The starting design was a 122-residue nanobody against the Spo0A C-terminal domain-containing protein from Evtepia sp. All structures and binding outcomes here came from computer prediction, not from measurement.

Target: MGDTALIHEELQALGITPNYKGYQQAVCAIQLALEEESRLRNVTKEIYWVVADAMGCARSDIERNLRTLSLRAWRVNPLRLQEIAPYPLSAPPAASQRITILTTHIQRLRAREAVQA

Starting nanobody: QVQLVESGGGLVQAGGSLRLSCAASGSTSNIFAMGWYRQAPGKQRELVAVITPFGITNYADSVEGRSTISSDNAKNTVYLQLSSLKPEDTAVYYCNAKQLGRGGSPPSYDYWGQGTQVTVSS

Predicted complex (target, then binder):
Amino acid sequence: MGDTALIHEELQALGITPNYKGYQQAVCAIQLALEEESRLRNVTKEIYWVVADAMGCARSDIERNLRTLSLRAWRVNPLRLQEIAPYPLSAPPAASQRITILTTHIQRLRAREAVQA
Amino acid sequence: QVQLVESGGGLVQAGGSLRLSCAASGSTSNIFAMGWYRQAPGKQRELVAVITPFGITNYADSVEGRSTISSDNAKNTVYLQLSSLKPEDTAVYYCNAKQLGRGGSPPSYDYWGQGTQVTVSS
């Protein structure tokens, strides 16, 4: 299964669907992080602003849109969100955690597929 | 260094259609987004449409529903199909490419074409 298909599946499992304004921004952000993991060291500059600039939207809009998605995931399926997070979550994911949680989860799924293939 | 060459601009009647092309050449690896911006006289340059290598698109509200951006990755070329053209669409249309920076500094680079004039007559 390709990375794009995994991203869509995991977002939808968290109750995040294409009708959300930030859906395409989140997919784009996760794909960027998967391509160059070092960008996770500064997600605001290295991922969020790059995606916002590339998609022609305000940098403040991407922050608000991704926050809305994380709050949705926290409300709809907090057990799944905690299951895939690499650390304990006591509150909805912060800005630095939002993309990292799904990126690391997808990396683990890719690693599992490679071993079983 | 990425070079962008636009084509397809011109004069068109209101209600008509136009297809703009932008070919990227040079060091084109790691281009993360390509798209179109436009600038009418006395106005700021504004987004028209953008597409990523994964097919993710974004359109300005003013052209949504009457524009389509697409790409031919084999030719490093993006296309903008505009339909139901209005006099308000008259502008210079600029191709833009965003290339990922290596090592995170800078996070990305911007490249711009020379622009192509689109004029919509009533």

Numbering runs sequentially along each chain, not by an antibody scheme. The nanobody sat on a mostly helical surface. In CDR1, Phe32 packed against the target's Cys28, Leu32, Val51 and Ala54, and Ala33 against target Ala54. In CDR2, Val50 met target Met55, Phe54 met target Gln31, Ile56 covered target Gln24, Val27 and Cys28, and Asn58 hydrogen-bonded to the backbone of target Met55.

In CDR3, Lys98 lay against target Asp53 and Ala54, Leu100 touched target Leu32, and the backbones of Gly101 and Pro107 hydrogen-bonded to target Arg39. Framework Leu47 rested on target Gly56. Each mutant was made from, and compared with, the best design so far, called the template.

## Mutant 1: G104S

With G104S, the predicted bond with the target was weaker than in the template. Gly104 in CDR3 had only grazed target Glu36 and Glu46. The mutant could not be placed reliably, so there were no new contacts to explain the drop.

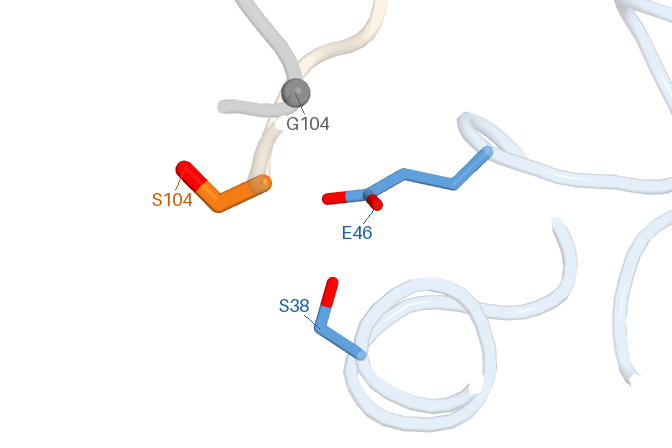
G104S near target Ser38 and Glu46, with the old side chain in gray, the new one in orange and target residues in blue. In every panel, a dashed line is a polar contact in that particular model; only those that persist from model to model count as bonds in the text.

## Mutant 2: F32Y

The F32Y mutant's computed affinity sank below the template's. Phe32 had lain among target Cys28, Leu32, Val51 and Ala54, and the tyrosine version gave no trustworthy pose. An added hydroxyl may be hard to accommodate in such a nonpolar patch.

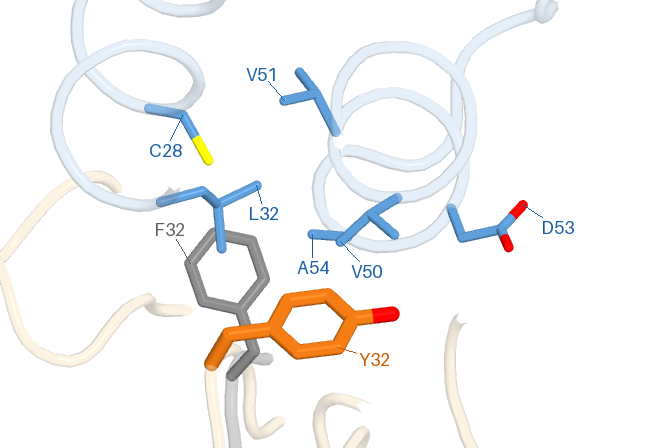
F32Y with target Cys28, Leu32, Val50, Val51, Asp53 and Ala54.

## Mutant 3: P53N

The P53N form was predicted to grip the target more tightly, and it became the template. Neither residue at this CDR2 position touched the target consistently, so contacts did not explain the gain. Removing proline's backbone constraint may have helped the loop settle.

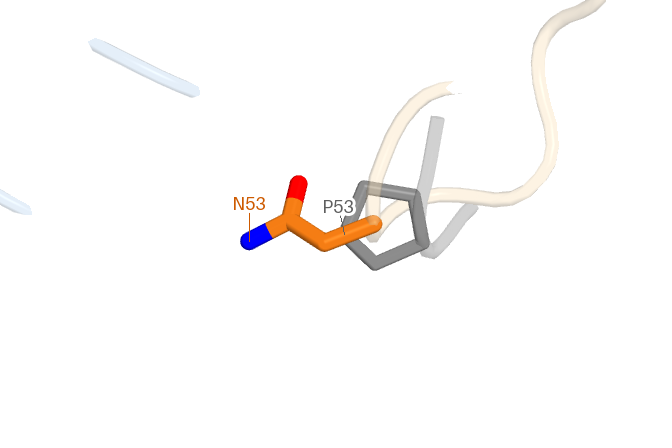
P53N, with no target residue close enough to draw.

## Mutant 4: S105D

S105D came out as roughly affinity-neutral in the prediction and was not kept. Neither serine nor aspartate held a lasting contact from this part of CDR3, so the new negative charge apparently had nothing to pair with.

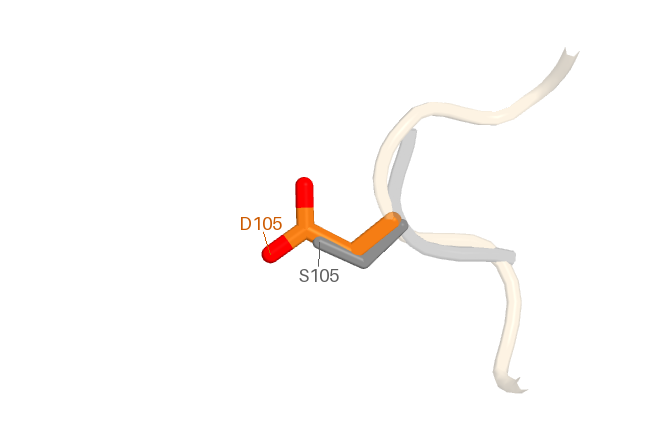
S105D, with no target residue within drawing range.

## Mutant 5: L100N and G101R

Between the template and the L100N/G101R mutant, the better predicted binder was the template, by far. Leu100 had packed against target Leu32, whereas asparagine only brushed target Arg39. Arg101 made no stable contact, and the backbone bonds from binder positions 101 and 107 to target Arg39 disappeared. Binder Phe32 also let go of target Cys28 and Leu32.

Binder Arg102 gained a salt bridge with target Glu36 and a hydrogen bond to target Ser38, which seemingly could not replace the lost nonpolar packing. The blame could not be divided between the changes.

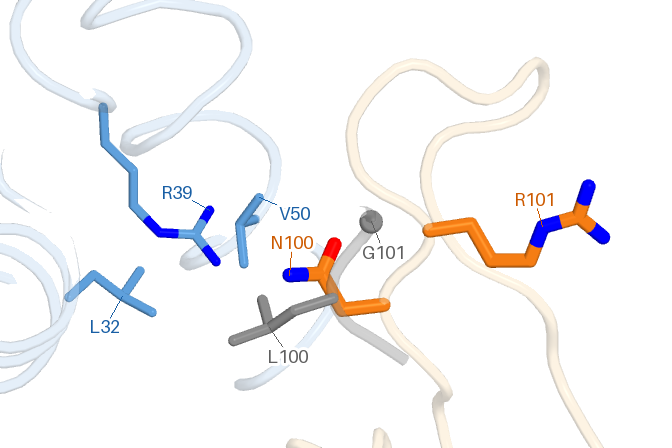
L100N and G101R with target Leu32, Arg39 and Val50.

## Mutant 6: G104S

On the P53N template, G104S gave a weaker modelled bond with the target. Glycine had skimmed target Glu36, Arg39 and Glu46, while serine skimmed only Glu46. Binder Leu100 left target Leu32, and both CDR3 backbone bonds to target Arg39 went. This arrangement of the loop may have relied on glycine's flexibility.

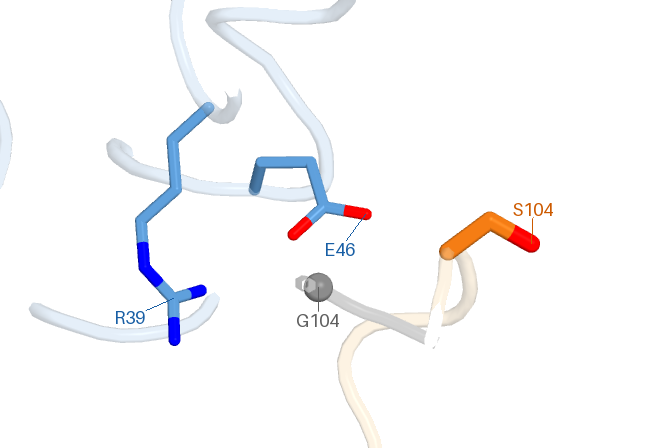
G104S with target Arg39 and Glu46.

## Mutant 7: G101E

The G101E mutant's predicted affinity stayed about level, and the template was retained. Glutamate found no steady partner, and glycine's backbone bond to target Arg39 was gone. Binder Pro107 lost target Arg39 and Lys45, and binder Leu100 lost target Leu32.

In exchange, the binder's Phe54, Ile56 and Pro107 picked up target Cys28, Met55 and Val50, respectively. The bonds to target Arg39 thus looked replaceable.

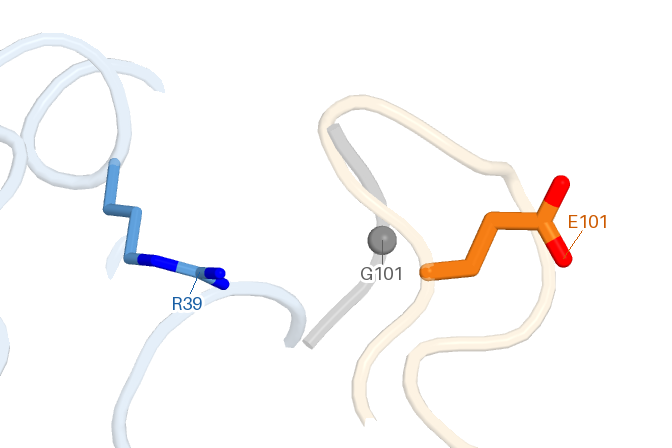
G101E with target Arg39.

## Mutant 8: I56W

The I56W form gripped far less tightly in the model. Isoleucine had fitted against target Gln24, Val27 and Cys28. Tryptophan kept Gln24 but traded the other two for target Met55. Binder Phe54 reached target Cys28, while binder Leu47 came off target Gly56. The large ring was probably too bulky to sit where isoleucine had.

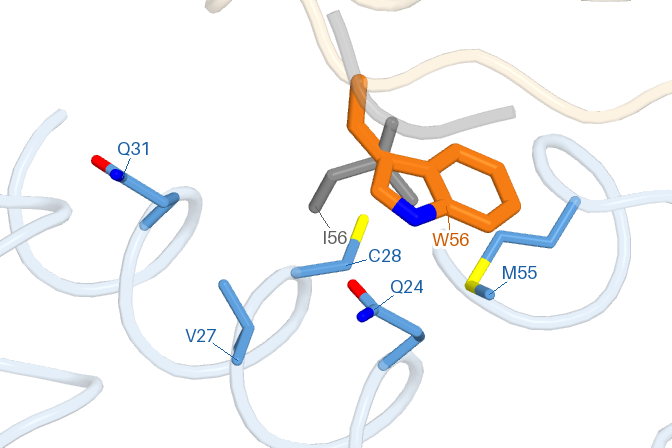
I56W with target Gln24, Val27, Cys28, Gln31 and Met55.

## Mutant 9: S108L

S108L was predicted to be affinity-enhancing and was carried forward alongside P53N. Serine in CDR3 had hardly reached target Val50, but leucine packed against target Val50, Asp53 and Ala54. Covering that stretch of helix apparently outweighed losing binder Leu100's contact with target Leu32 and both backbone bonds to target Arg39.

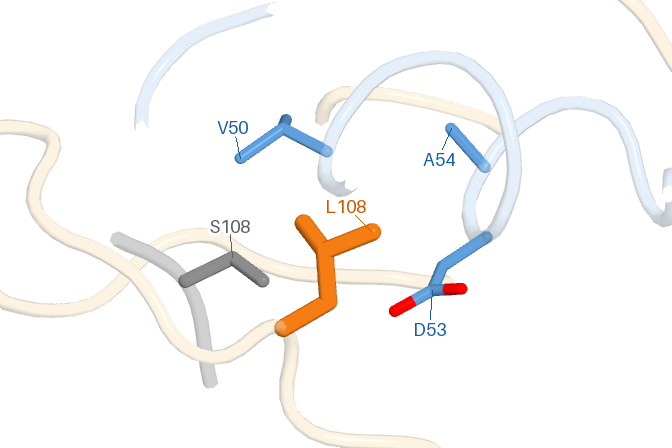
S108L with target Val50, Asp53 and Ala54.

## Mutant 10: S105R and L108S

Of the template and the S105R/L108S mutant, the prediction favored the template. Binder position 105 stayed out of steady contact, and returning position 108 to serine removed its packing on target Val50, Asp53 and Ala54. Given the S108L result, that reversal was the likelier cause, though an effect of the arginine could not be excluded.

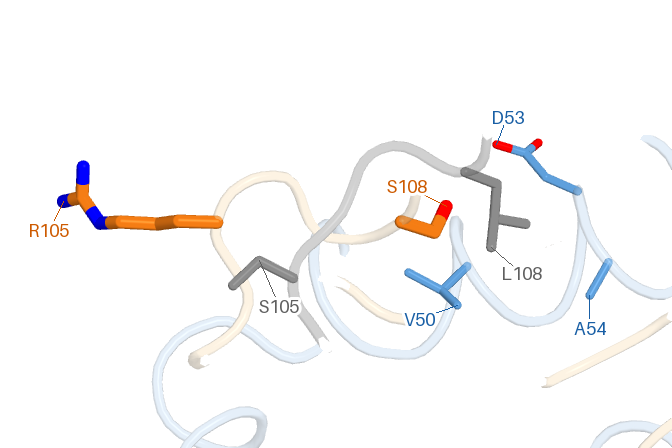
L108S and S105R with target Val50, Asp53 and Ala54.

## Mutant 11: L108I

With L108I, the computed bond with the target was much weaker. Leucine had covered target Val50, Asp53 and Ala54, whereas the isoleucine mutant had no dependable pose. The two are equal in size, but isoleucine branches next to the backbone, so shape probably mattered as well as hydrophobicity.

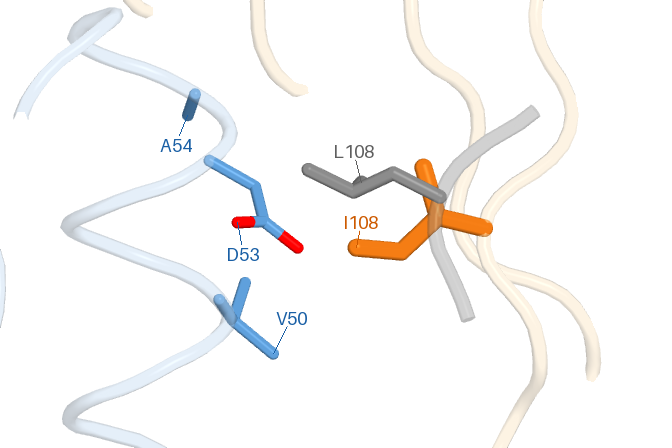
L108I with target Val50, Asp53 and Ala54.

## Mutant 12: T57G and G104P

The T57G/G104P mutant's predicted affinity fell far below the template's. Thr57 had lightly touched target Gln24 and Met55, and glycine retained only the Met55 touch. In this template Gly104 had a backbone bond to target Arg39, while proline merely grazed target Glu46. Binder Phe54 gained target Cys28. Loosening CDR2 or stiffening CDR3 could each have been costly, and neither change was tested alone.

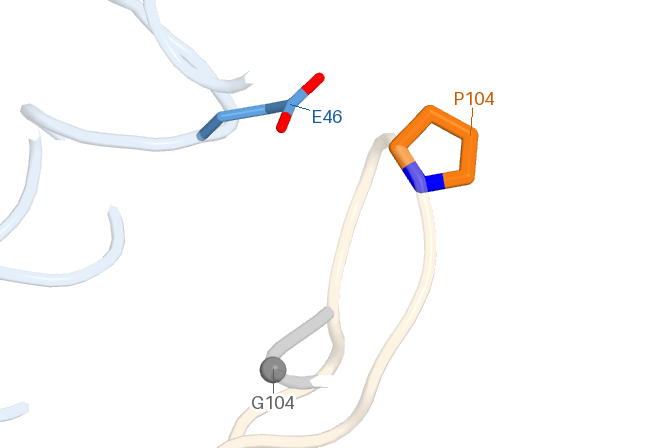
G104P with target Glu46, the old binder laid onto the new pose.

## Mutant 13: T52I and F54N

The T52I/F54N form was modelled as gripping more tightly, and both changes joined the template. Thr52 had scarcely met target Cys28 and Met55, but isoleucine packed against both and against target Ala54. Phe54 had spread over target Gln31, Leu32 and Glu35, whereas asparagine packed against Gln31 alone and hydrogen-bonded to it.

The binder's Leu100 and Pro107 regained target Leu32 and Lys45, respectively. Binder Phe32 lost target Cys28, and binder Leu108 lost target Asp53 and Ala54. Both new side chains plausibly suited their surroundings, one nonpolar and one polar, but neither could be credited separately.

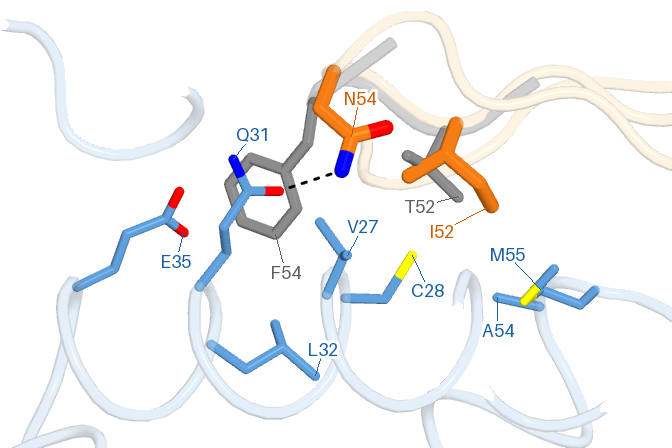
F54N and T52I with target Val27, Cys28, Gln31, Leu32, Glu35, Ala54 and Met55.

## Mutant 14: N58F

N58F was strongly affinity-reducing in the prediction. Asparagine's hydrogen bond to the backbone of target Met55 gave way to ring packing on target Gln24 and Met55. The binder's Ala33 and Ile52 both lost target Ala54, and binder Asn54 lost its bond to target Gln31.

Binder Pro106 gained target Glu46 and Val50, and binder Leu108 regained target Asp53, without rescuing the result. Asn58 had probably helped hold CDR2 in register.

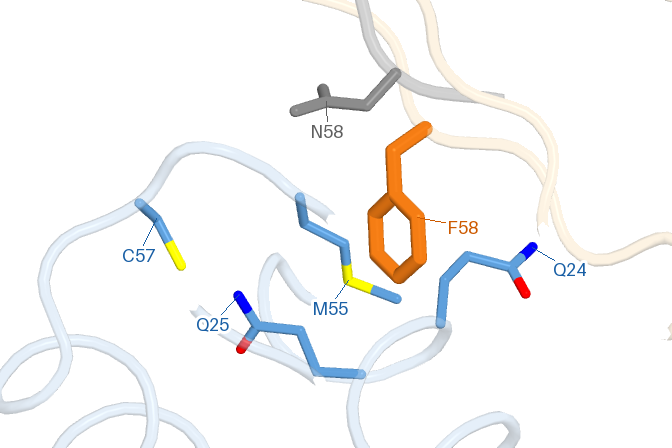
N58F with target Gln24, Gln25, Met55 and Cys57.

## Mutant 15: G104S

Between the current template and its G104S mutant, neither was clearly the better predicted binder, so glycine stayed. Gly104 now only skimmed target Glu46, and serine had no regular contact. With the loop no longer bonded to target Arg39, there may have been less to disturb than in earlier templates.

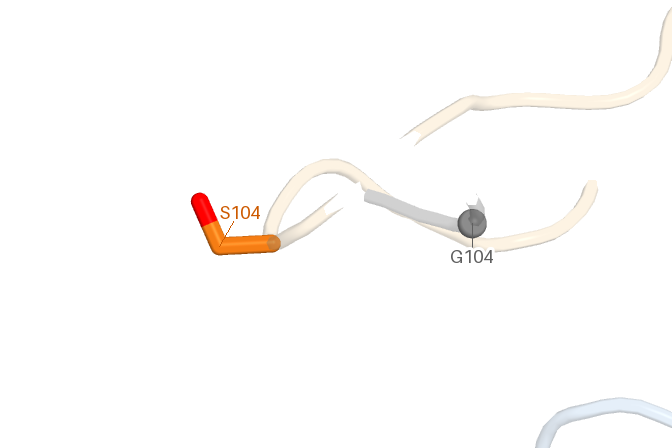
G104S with the old binder laid onto the new pose and no target residue close enough to draw.

## Mutant 16: F32Y

On this template, F32Y made the predicted bond with the target much weaker. Both rings packed against target Leu32, Val50 and Ala54. Binder Pro106 gained target Glu46, binder Leu108 gained target Asp53, and binder Pro107 lost target Lys45. Those shifts hardly explained so large a drop, but the cost of burying a hydroxyl would fit both tyrosine mutants.

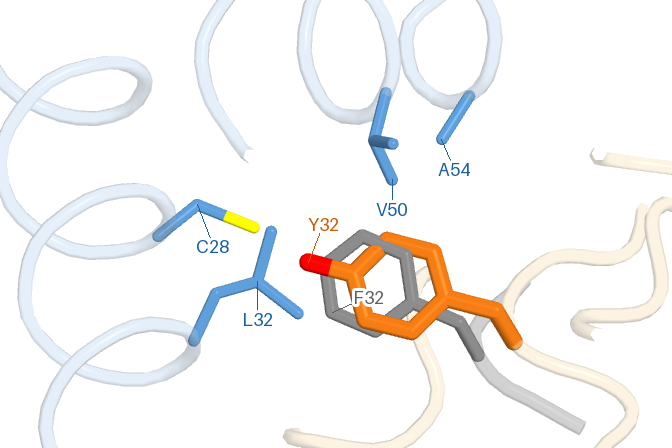
F32Y with target Cys28, Leu32, Val50 and Ala54.

## Mutant 17: I56M

The I56M mutant's modelled affinity dropped below the template's. Both side chains packed against target Gln24 and Val27, so the contacts offered no explanation. Taken with I56W, the result suggested a preference for isoleucine's compact, branched shape over a longer or larger side chain.

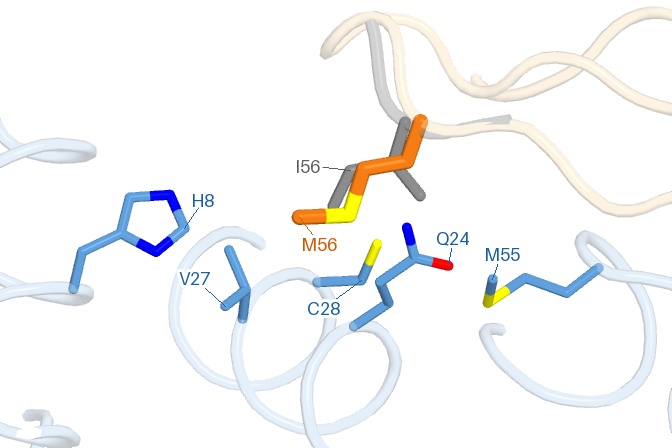
I56M with target His8, Gln24, Val27, Cys28 and Met55.

## Mutant 18: N54L

The N54L form was expected to hold the target far less tightly. Leucine still packed against target Gln31 but could not hydrogen-bond to it, and binder Phe32 regaining target Cys28 did not compensate. Since the two side chains are similar in size, asparagine's polar amide was probably what counted.

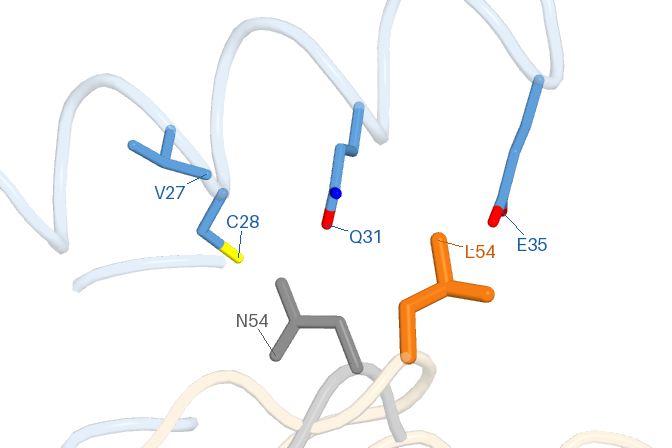
N54L with target Val27, Cys28, Gln31 and Glu35.

## Mutant 19: L108N

L108N was computed to be affinity-reducing and was left out. Leucine had packed against target Val50, while asparagine only brushed target Arg39 and Val50. Binder Leu100 lost target Leu32, and binder Pro107 lost target Lys45. Like serine, a polar side chain here seemed a poor cover for the target's valine.

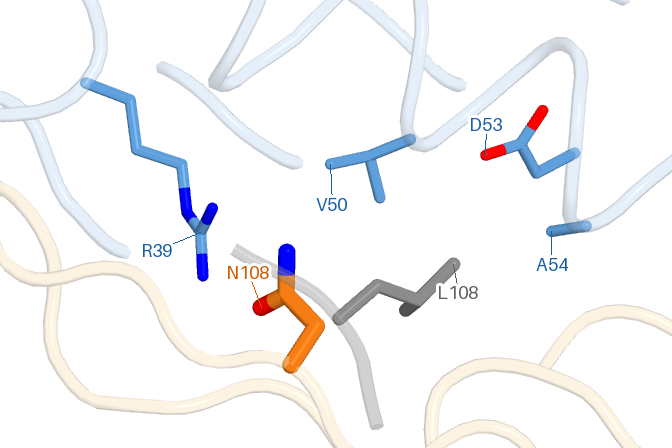
L108N with target Arg39, Val50, Asp53 and Ala54.

## The final design

The best design overall was mutant 13, carrying T52I, P53N, F54N and S108L. It was predicted to bind far better than the starting nanobody, with a confidently modelled interface.

Final nanobody: QVQLVESGGGLVQAGGSLRLSCAASGSTSNIFAMGWYRQAPGKQRELVAVIINNGITNYADSVEGRSTISSDNAKNTVYLQLSSLKPEDTAVYYCNAKQLGRGGSPPLYDYWGQGTQVTVSS

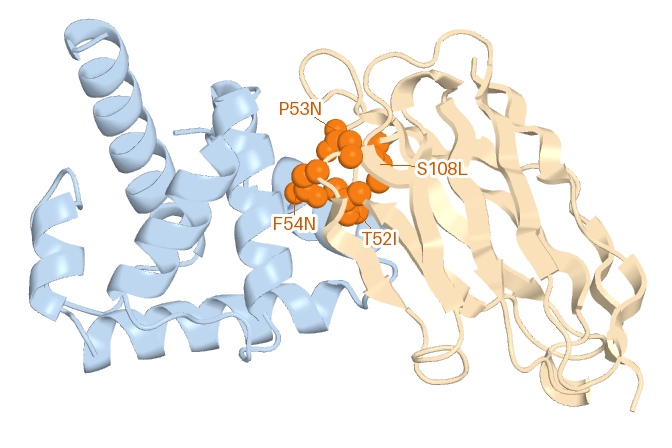
The final complex, with the target in pale blue, the binder in pale orange and side chains that differ from the start as orange spheres.

## What this target wanted

The predictions favored close nonpolar packing on the target's helices. Binder Phe32 covered target Leu32, Val50 and Ala54, binder Ile52 covered target Cys28, Ala54 and Met55, binder Ile56 lay on target Gln24 and Val27, and binder Leu108 sat on target Val50. The binder's Ala33, Val50, Lys98, Leu100 and Pro107 completed the packing.

They also favored two small polar side chains in CDR2, Asn54 bonding to target Gln31 and Asn58 to the backbone of target Met55. Asparagine beat proline at binder position 53 without steady contact, and the CDR3 bonds to target Arg39 appeared dispensable.

On the binder, the predictions argued against a hydroxyl on the ring at 32, hydrophobic replacements for Asn54 or Asn58, longer or bulkier residues at 56, and polar residues or isoleucine at 108. Glycine remained the safest choice at 104, and the charges tried at 101 and 105 brought no predicted gain.